Client: I have a nanobody design against the DUF7678 domain-containing protein from Selenomonas.

The target sequence is: MYTHGTIQIENETFTYDAKHFDEPSEYGIEGGRISKLGIRKGREVVLNYDRGWVIEPETEGAQLALLAICQKLN

The starting nanobody is: QVQLVESGGGSVQAGGSLRLSCAASGTTRLPFGYGWFRQAPGKEREGVAALRLLSGITYYADSVKGRFTVSLDNAKNTVYLQMNSLKPEDTALYYCAASQSLRGDLLAPSSYGYWGQGTQVTVSA

Here is the predicted structure of the unmutated complex.
Amino acid sequence: MYTHGTIQIENETFTYDAKHFDEPSEYGIEGGRISKLGIRKGREVVLNYDRGWVIEPETEGAQLALLAICQKLN
Amino acid sequence: QVQLVESGGGSVQAGGSLRLSCAASGTTRLPFGYGWFRQAPGKEREGVAALRLLSGITYYADSVKGRFTVSLDNAKNTVYLQMNSLKPEDTALYYCAASQSLRGDLLAPSSYGYWGQGTQVTVSA
């Protein structure tokens, strides 16, 4: 299943695309349900997970967006 | 900056229960992992229980499996360690720890950058 959405963290808007399943797996974030996740701020990729970390979030905003998305989908 | 304050330690008889609390506070963000560690006199600090925040998956040392439970109350930013069927060998100073890293073994002390002051647990035969 694929989900596209937006997350507002204070004055920042992030967009995301997630591939996720009904069951957790070893490929998911922390063994969860999300196997792919991209988070962007405008055109900038601030996080990329693809069966493993490719780009880890470096800002508080990106980290809070990750937490919110995982609370929903992971 | 993450600040951690443990409470709930004390003395109990073998077979008893205690619940430790670890209140997390800070001005910026939540950690991605929490761990409970313990250190008895003359021994190295050892991982007891841990929780990954993004998935909710928990980990336990073999010596405490089935007796201890780690949990998180996100609304209160508080991590708990429920300790049941306590044994004298559980006597130790218990520490709460927090990691902002998305990687690492959460039962290893080296994975953690933030530590509480510790709370003493003493279990009498």

How does it sit on the target?

Consultant: Every structure here, and every gain, loss or tie, is a computed estimate rather than a measurement. I number residues sequentially along each chain, without an antibody scheme.

All three binding loops take part. In CDR1, T28 lies against the target's E60, while R29 and F32 meet its Q63, with R29 making a hydrogen bond. In CDR2, L53 rests on the target's L67, and L54 nestles among its I29, E30, L66, L67 and C70, with backbone hydrogen bonds to E30 and N74. The binder's R52 and S55 also engage target E30, and its I57 covers target G31. In CDR3, L102 leans on the target's W53, E56 and P57, and R103 forms a salt bridge with that E56.

Client: What does G113→A in CDR3 do?

Consultant: It is predicted to be harmless, ranking about level with the start. Neither glycine nor alanine keeps steady contact with the target, so the added methyl group has nothing there to engage. The starting design remains the best design so far.

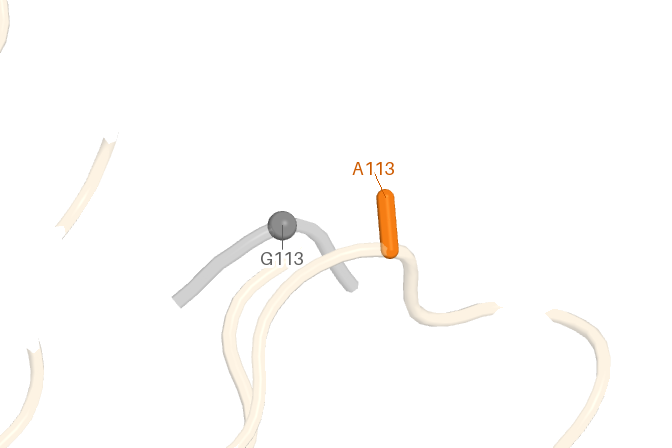
The binder's G113→A, with no target residue near enough to draw; close-ups show the old side chain in gray, the new one in orange and target residues in blue. Each close-up shows one of several predicted models, with close polar atoms joined by dashes; the discussion ignores those that don't recur across predictions.

Client: And F32→I in CDR1?

Consultant: That candidate ranks lower, so F32 stays. The phenylalanine lies against Q63 on a target helix, whereas with isoleucine the nanobody cannot be placed with confidence. Both are hydrophobic, so I infer that shape matters: a short, branched side chain may not replace the reach and flat face of a ring.

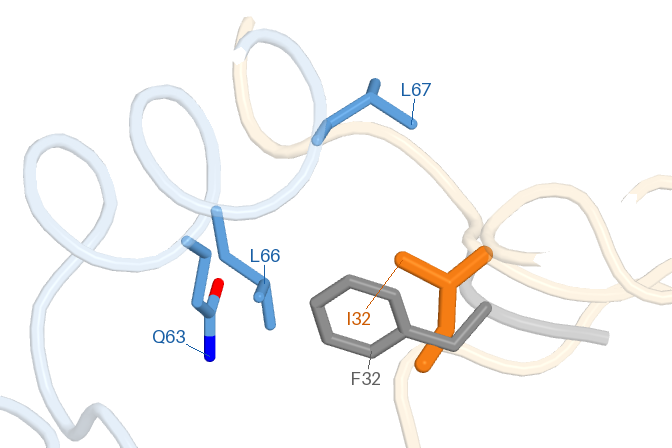
The binder's F32→I, shown with target residues Q63, L66 and L67.

Client: How about L53→A in CDR2?

Consultant: Predicted affinity falls, and the leucine is kept. It makes a hydrophobic contact with the target's L67, and the alanine version has no reliable pose. Trimming the side chain to a methyl group may remove that contact or loosen the loop, though an uncertain structure cannot tell us which.

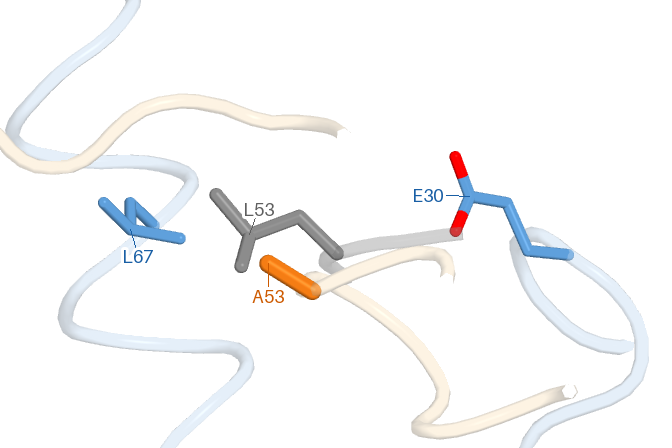
The binder's L53→A, shown with target residues E30 and L67.

Client: What happens with L54→F, next door?

Consultant: This edit is computed to be unfavorable and is dropped. Leucine fits between the target's I29 and E30 on a loop and its L66, L67 and C70 on a helix. With phenylalanine, the prediction settles on no clear arrangement. The mostly nonpolar pocket seems to suit leucine's particular shape, and a rigid ring may be too bulky for it.

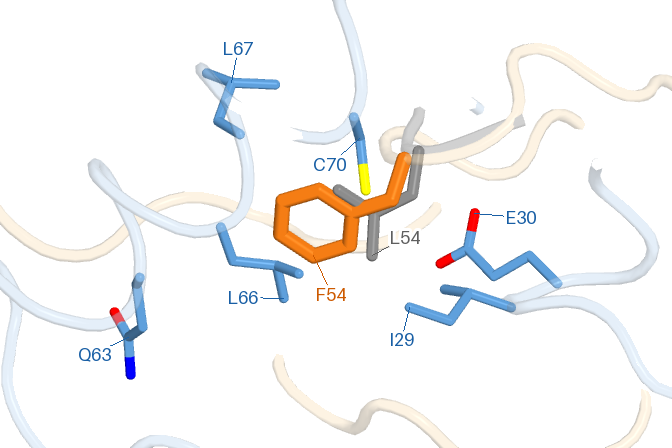
The binder's L54→F, shown with target residues I29, E30, Q63, L66, L67 and C70.

Client: Back in CDR1, what about T28→V?

Consultant: Predicted affinity is about unchanged. Threonine rests against the target's E60, while valine only grazes E60 and Q63. The two are similar in size, and the tie suggests that threonine's hydroxyl group and closer contact add little. The start is still the best design so far.

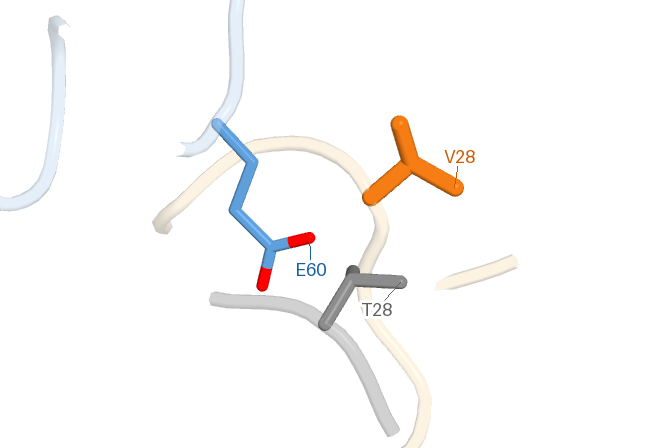
The binder's T28→V, shown with target residue E60.

Client: Suppose P31→V in CDR1 and I57→L in CDR2 are made together?

Consultant: The pair is predicted to be helpful, and this candidate becomes the best design so far. The local changes are modest: P31 has no lasting contact, V31 just brushes the target's L67, and L57 covers target G31 as isoleucine does.

More happens elsewhere. The binder's R29 gains salt bridges with the target's E10 and E60 and lies along its L64, while the binder's L53 loses contact with target L67. Removing a proline could let CDR1 settle differently, but neither edit is tested alone, so neither can take the credit.

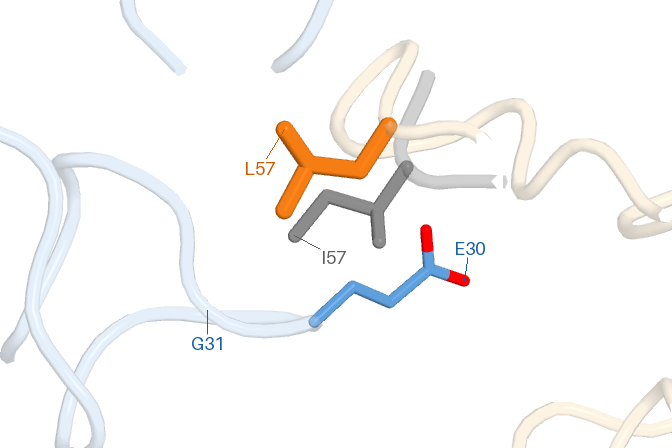
The binder's I57→L, shown with target residues E30 and G31.

Client: On that design, what does R29→Y in CDR1 do?

Consultant: It is expected to reduce affinity, so arginine stays. Tyrosine still touches the target's E60 and hydrogen-bonds to it, but both salt bridges and the contact with target L64 go. The binder's neighboring L30 also comes away from E60 and L64. A long, positively charged side chain appears better suited to two glutamates than a neutral ring is.

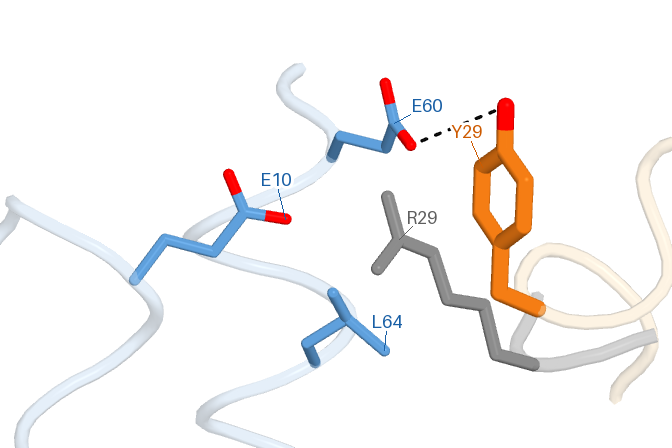
The binder's R29→Y, shown with target residues E10, E60 and L64.

Client: What about L30→S in CDR1 with L54→H in CDR2?

Consultant: That candidate ranks far lower and is set aside. In the best design so far, L30 lies across the target's E60, Q63 and L64, and L54 fills the pocket by its L66, L67 and C70. With both replaced, no dependable pose emerges. Making two nonpolar contacts polar plausibly costs a lot of hydrophobic burial, but I cannot divide the loss between them.

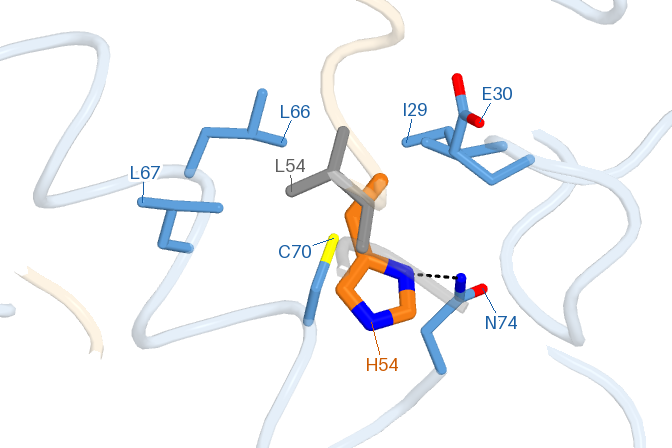
The binder's L54→H, shown with target residues I29, E30, L66, L67, C70 and N74.

Client: How does G113→A fare on the design carrying V31 and L57?

Consultant: It is computed to be neutral. Position 113 has no steady contact either way. The binder's R103 gains some side-chain contact with the target's E56, but the ranking barely moves, and glycine is retained.

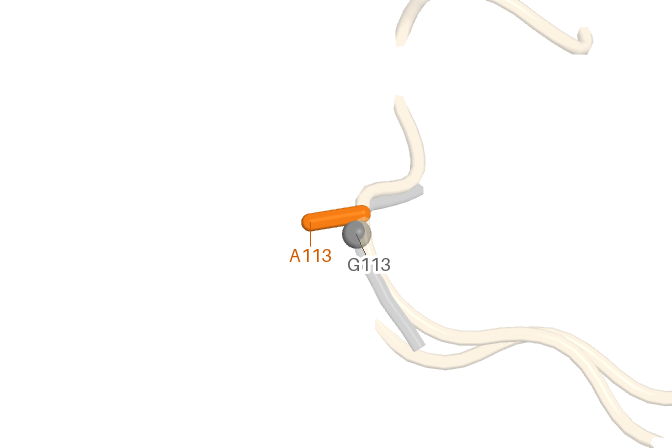
The binder's G113→A, with no target residue within drawing range.

Client: And R52→N in CDR2?

Consultant: Predicted affinity rises by a large margin, making this the best design so far. At this stage arginine touches the target's E30 and forms a salt bridge with it. Asparagine keeps the contact and makes a hydrogen bond instead. Meanwhile, the binder's L54 and S55 lose the hydrogen bonds from their backbones to E30, and its L102 loses contact with target L66.

The contacts alone do not explain such a gain. Perhaps a compact polar side chain fits beside E30 more easily than a long, flexible one. An exposed salt bridge can be worth little once the cost of removing water from both charges is paid.

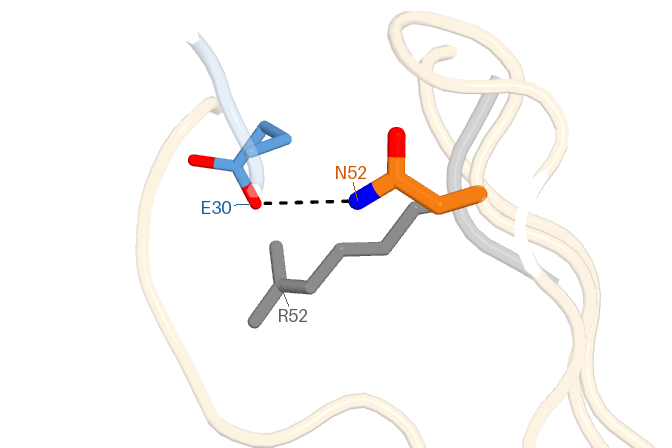
The binder's R52→N, shown with target residue E30.

Client: With N52 in place, what does S55→P in CDR2 do?

Consultant: It is predicted to be very harmful, and serine is kept. Serine hydrogen-bonds to the backbone of the target's E30, whereas proline touches E30 without that bond. The binder's L54 also loses target I29, and its L57 loses target G31. Proline has no hydrogen-bond donor and restricts the backbone, so it probably disturbs how this stretch of CDR2 meets the target loop.

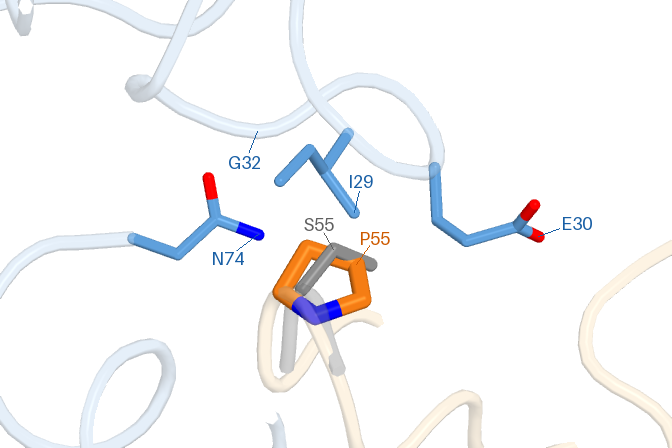
The binder's S55→P, shown with target residues I29, E30, G32 and N74.

Client: What if L54→T and L57→S are combined in CDR2?

Consultant: Predicted affinity falls steeply, so both leucines remain. L54 occupies its pocket and L57 covers the target's G31, but with two smaller, polar residues the nanobody's position becomes uncertain. Threonine may underfill the pocket, consistent with a need for leucine's size and nonpolar shape, although the serine could contribute too.

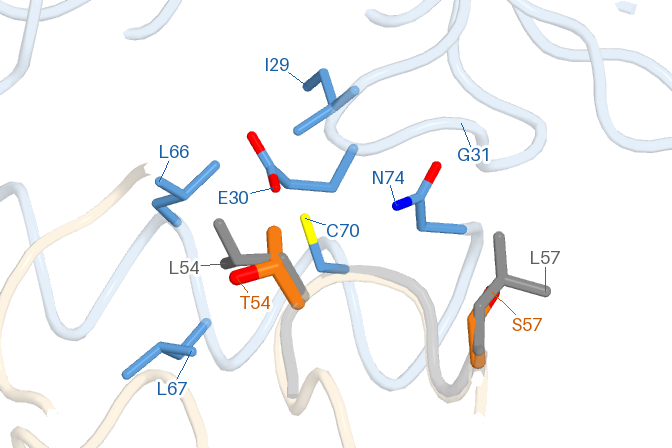
The binder's L54→T and L57→S, shown with target residues I29, E30, G31, L66, L67, C70 and N74.

Client: In CDR3, how about L102→I?

Consultant: This edit is expected to enhance affinity, and the candidate takes over as the best design so far. Isoleucine meets the same target residues as leucine: W53, E56 and P57. Elsewhere, the binder's L54 loses contact with target I29. Tryptophan and proline rings make a good surface for a nonpolar side chain, and isoleucine's branching may fit it better, but the contacts do not reveal the reason.

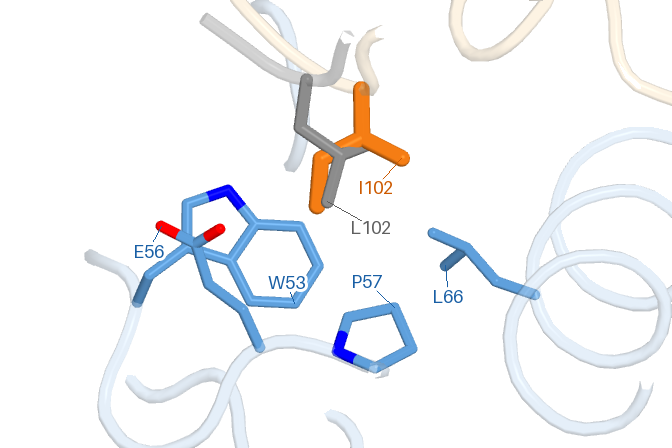
The binder's L102→I, shown with target residues W53, E56, P57 and L66.

Client: What comes of S55→K in CDR2 together with G104→N in CDR3?

Consultant: The combination is computed to be strongly unfavorable and is not carried forward. Lysine gives up serine's hydrogen bond to the target's E30 backbone, reaching instead to its P24, G31 and G32 and bonding to the G31 backbone. The binder's L57 loses its contact with that G31. Position 104 only skims target E30, as either glycine or asparagine.

Both lysine and proline at 55 lose the same hydrogen bond and the same L57 contact, which suggests that serine supports this arrangement. Here, though, replacing G104 may also cost something.

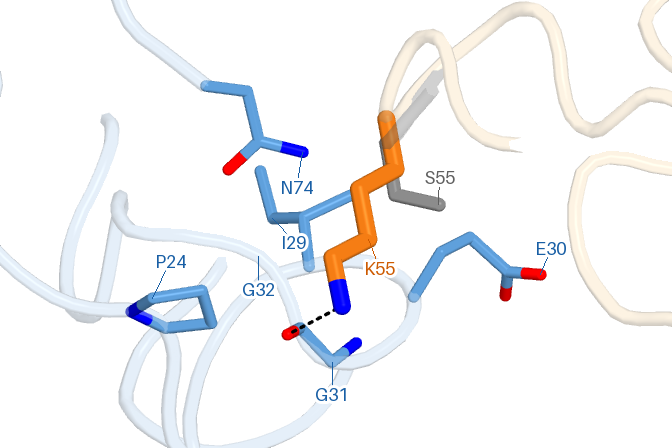
The binder's S55→K, shown with target residues P24, I29, E30, G31, G32 and N74.

Client: And S101→R with A108→S, both in CDR3?

Consultant: Together they are predicted to be harmless, with no real gain. Neither position holds a contact with the target before or after, so the new charge and hydroxyl group find no partner there. The best design so far stands.

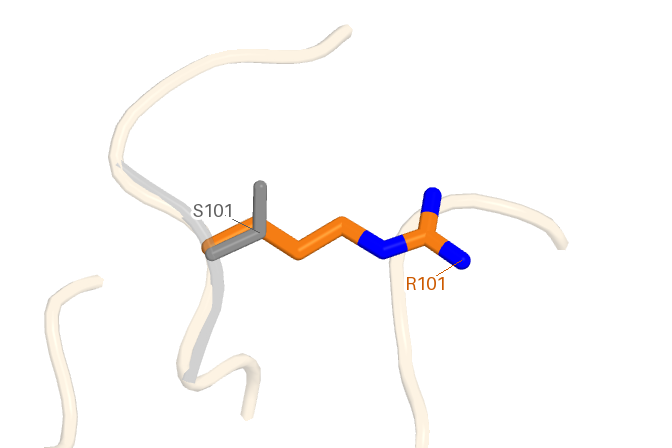
The binder's S101→R, with no target residue close enough to appear.

Client: What does G113→A do now that N52 and I102 are present?

Consultant: It ranks about the same as the best design so far and is not adopted. The changes elsewhere have not brought position 113 into steady contact with the target.

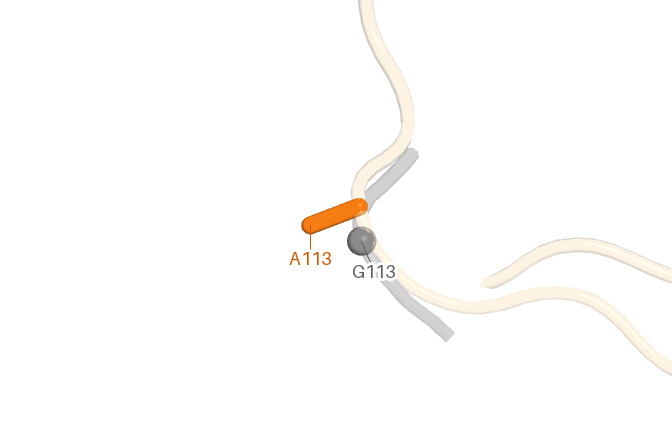
The binder's G113→A, with no target residue near enough to show.

Client: What about pairing S101→R with G113→A?

Consultant: Predicted affinity holds roughly steady. Both side chains grow, yet neither engages the target, and the best design so far keeps its serine and glycine.

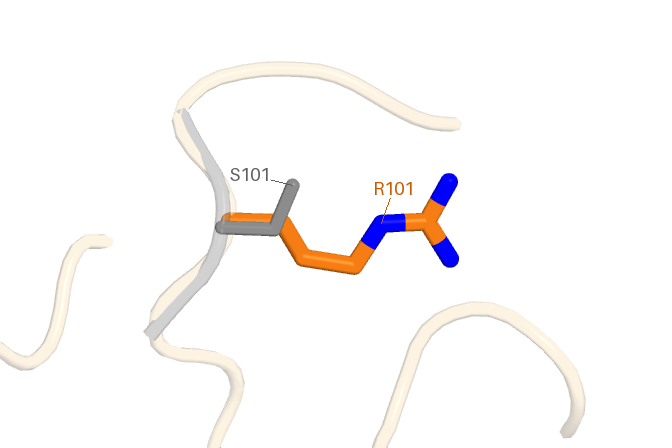
The binder's S101→R, without any target residue in drawing range.

Client: And S101→R by itself?

Consultant: Alone, it is computed to be neutral and is left out. Like serine, arginine here makes no lasting contact. The site has several glutamates, but a positive charge seems to help only where it can reach one.

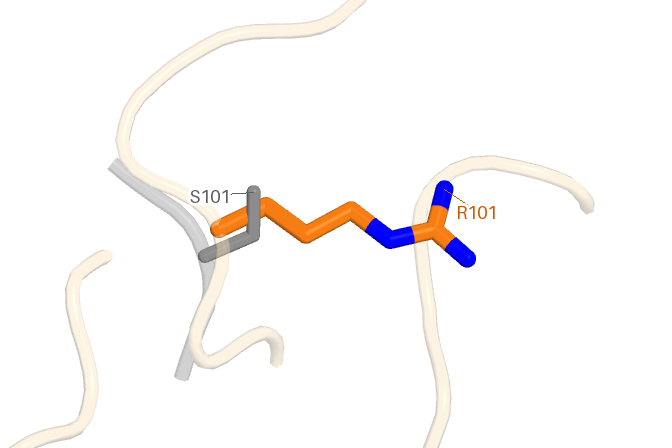
The binder's S101→R, with no target residue close enough to draw.

Client: Which design comes out best overall?

Consultant: The one carrying P31→V, R52→N, I57→L and L102→I. It ranks far higher than the start, and its interface is predicted with confidence.

Its sequence is: QVQLVESGGGSVQAGGSLRLSCAASGTTRLVFGYGWFRQAPGKEREGVAALNLLSGLTYYADSVKGRFTVSLDNAKNTVYLQMNSLKPEDTALYYCAASQSIRGDLLAPSSYGYWGQGTQVTVSA

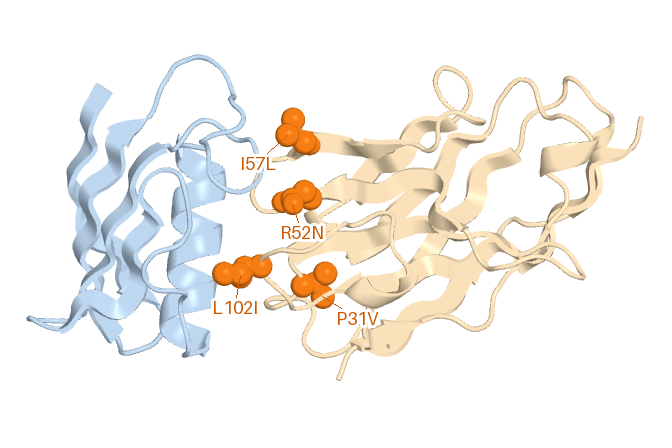
The whole final complex, with the target in pale blue, the binder in pale orange and the side chains that differ from the start as orange spheres.

Client: So what does this target want from a binder?

Consultant: The predictions favor well-fitted nonpolar side chains with a few precisely placed polar ones. In CDR1, that means arginine at 29 to bridge the target's E10 and E60, leucine at 30 against its E60 and L64, and an aromatic ring at 32 against its Q63 and L67.

In CDR2, they favor leucine at 54 in the pocket by the target's L66, L67 and C70, and small hydrogen-bonding residues, N52 and S55, at its E30. L57 covers target G31, though its benefit is seen only together with V31. In CDR3, isoleucine at 102 is preferred against the target's W53, E56 and P57. R103 pairs with that E56, but no edit tests its importance.

The predictions argue against tyrosine at 29, isoleucine at 32, phenylalanine at 54 and proline at 55. Alanine at 53 is disfavored in the starting design, although L53 later loses its target contact. Polar replacements for the leucines at 30, 54 and 57, and lysine at 55, also fare badly, but only paired edits support that. The edits at 28, 101, 108 and 113 make little predicted difference, so the gains appear to lie in refining the fit where the binder already meets the target.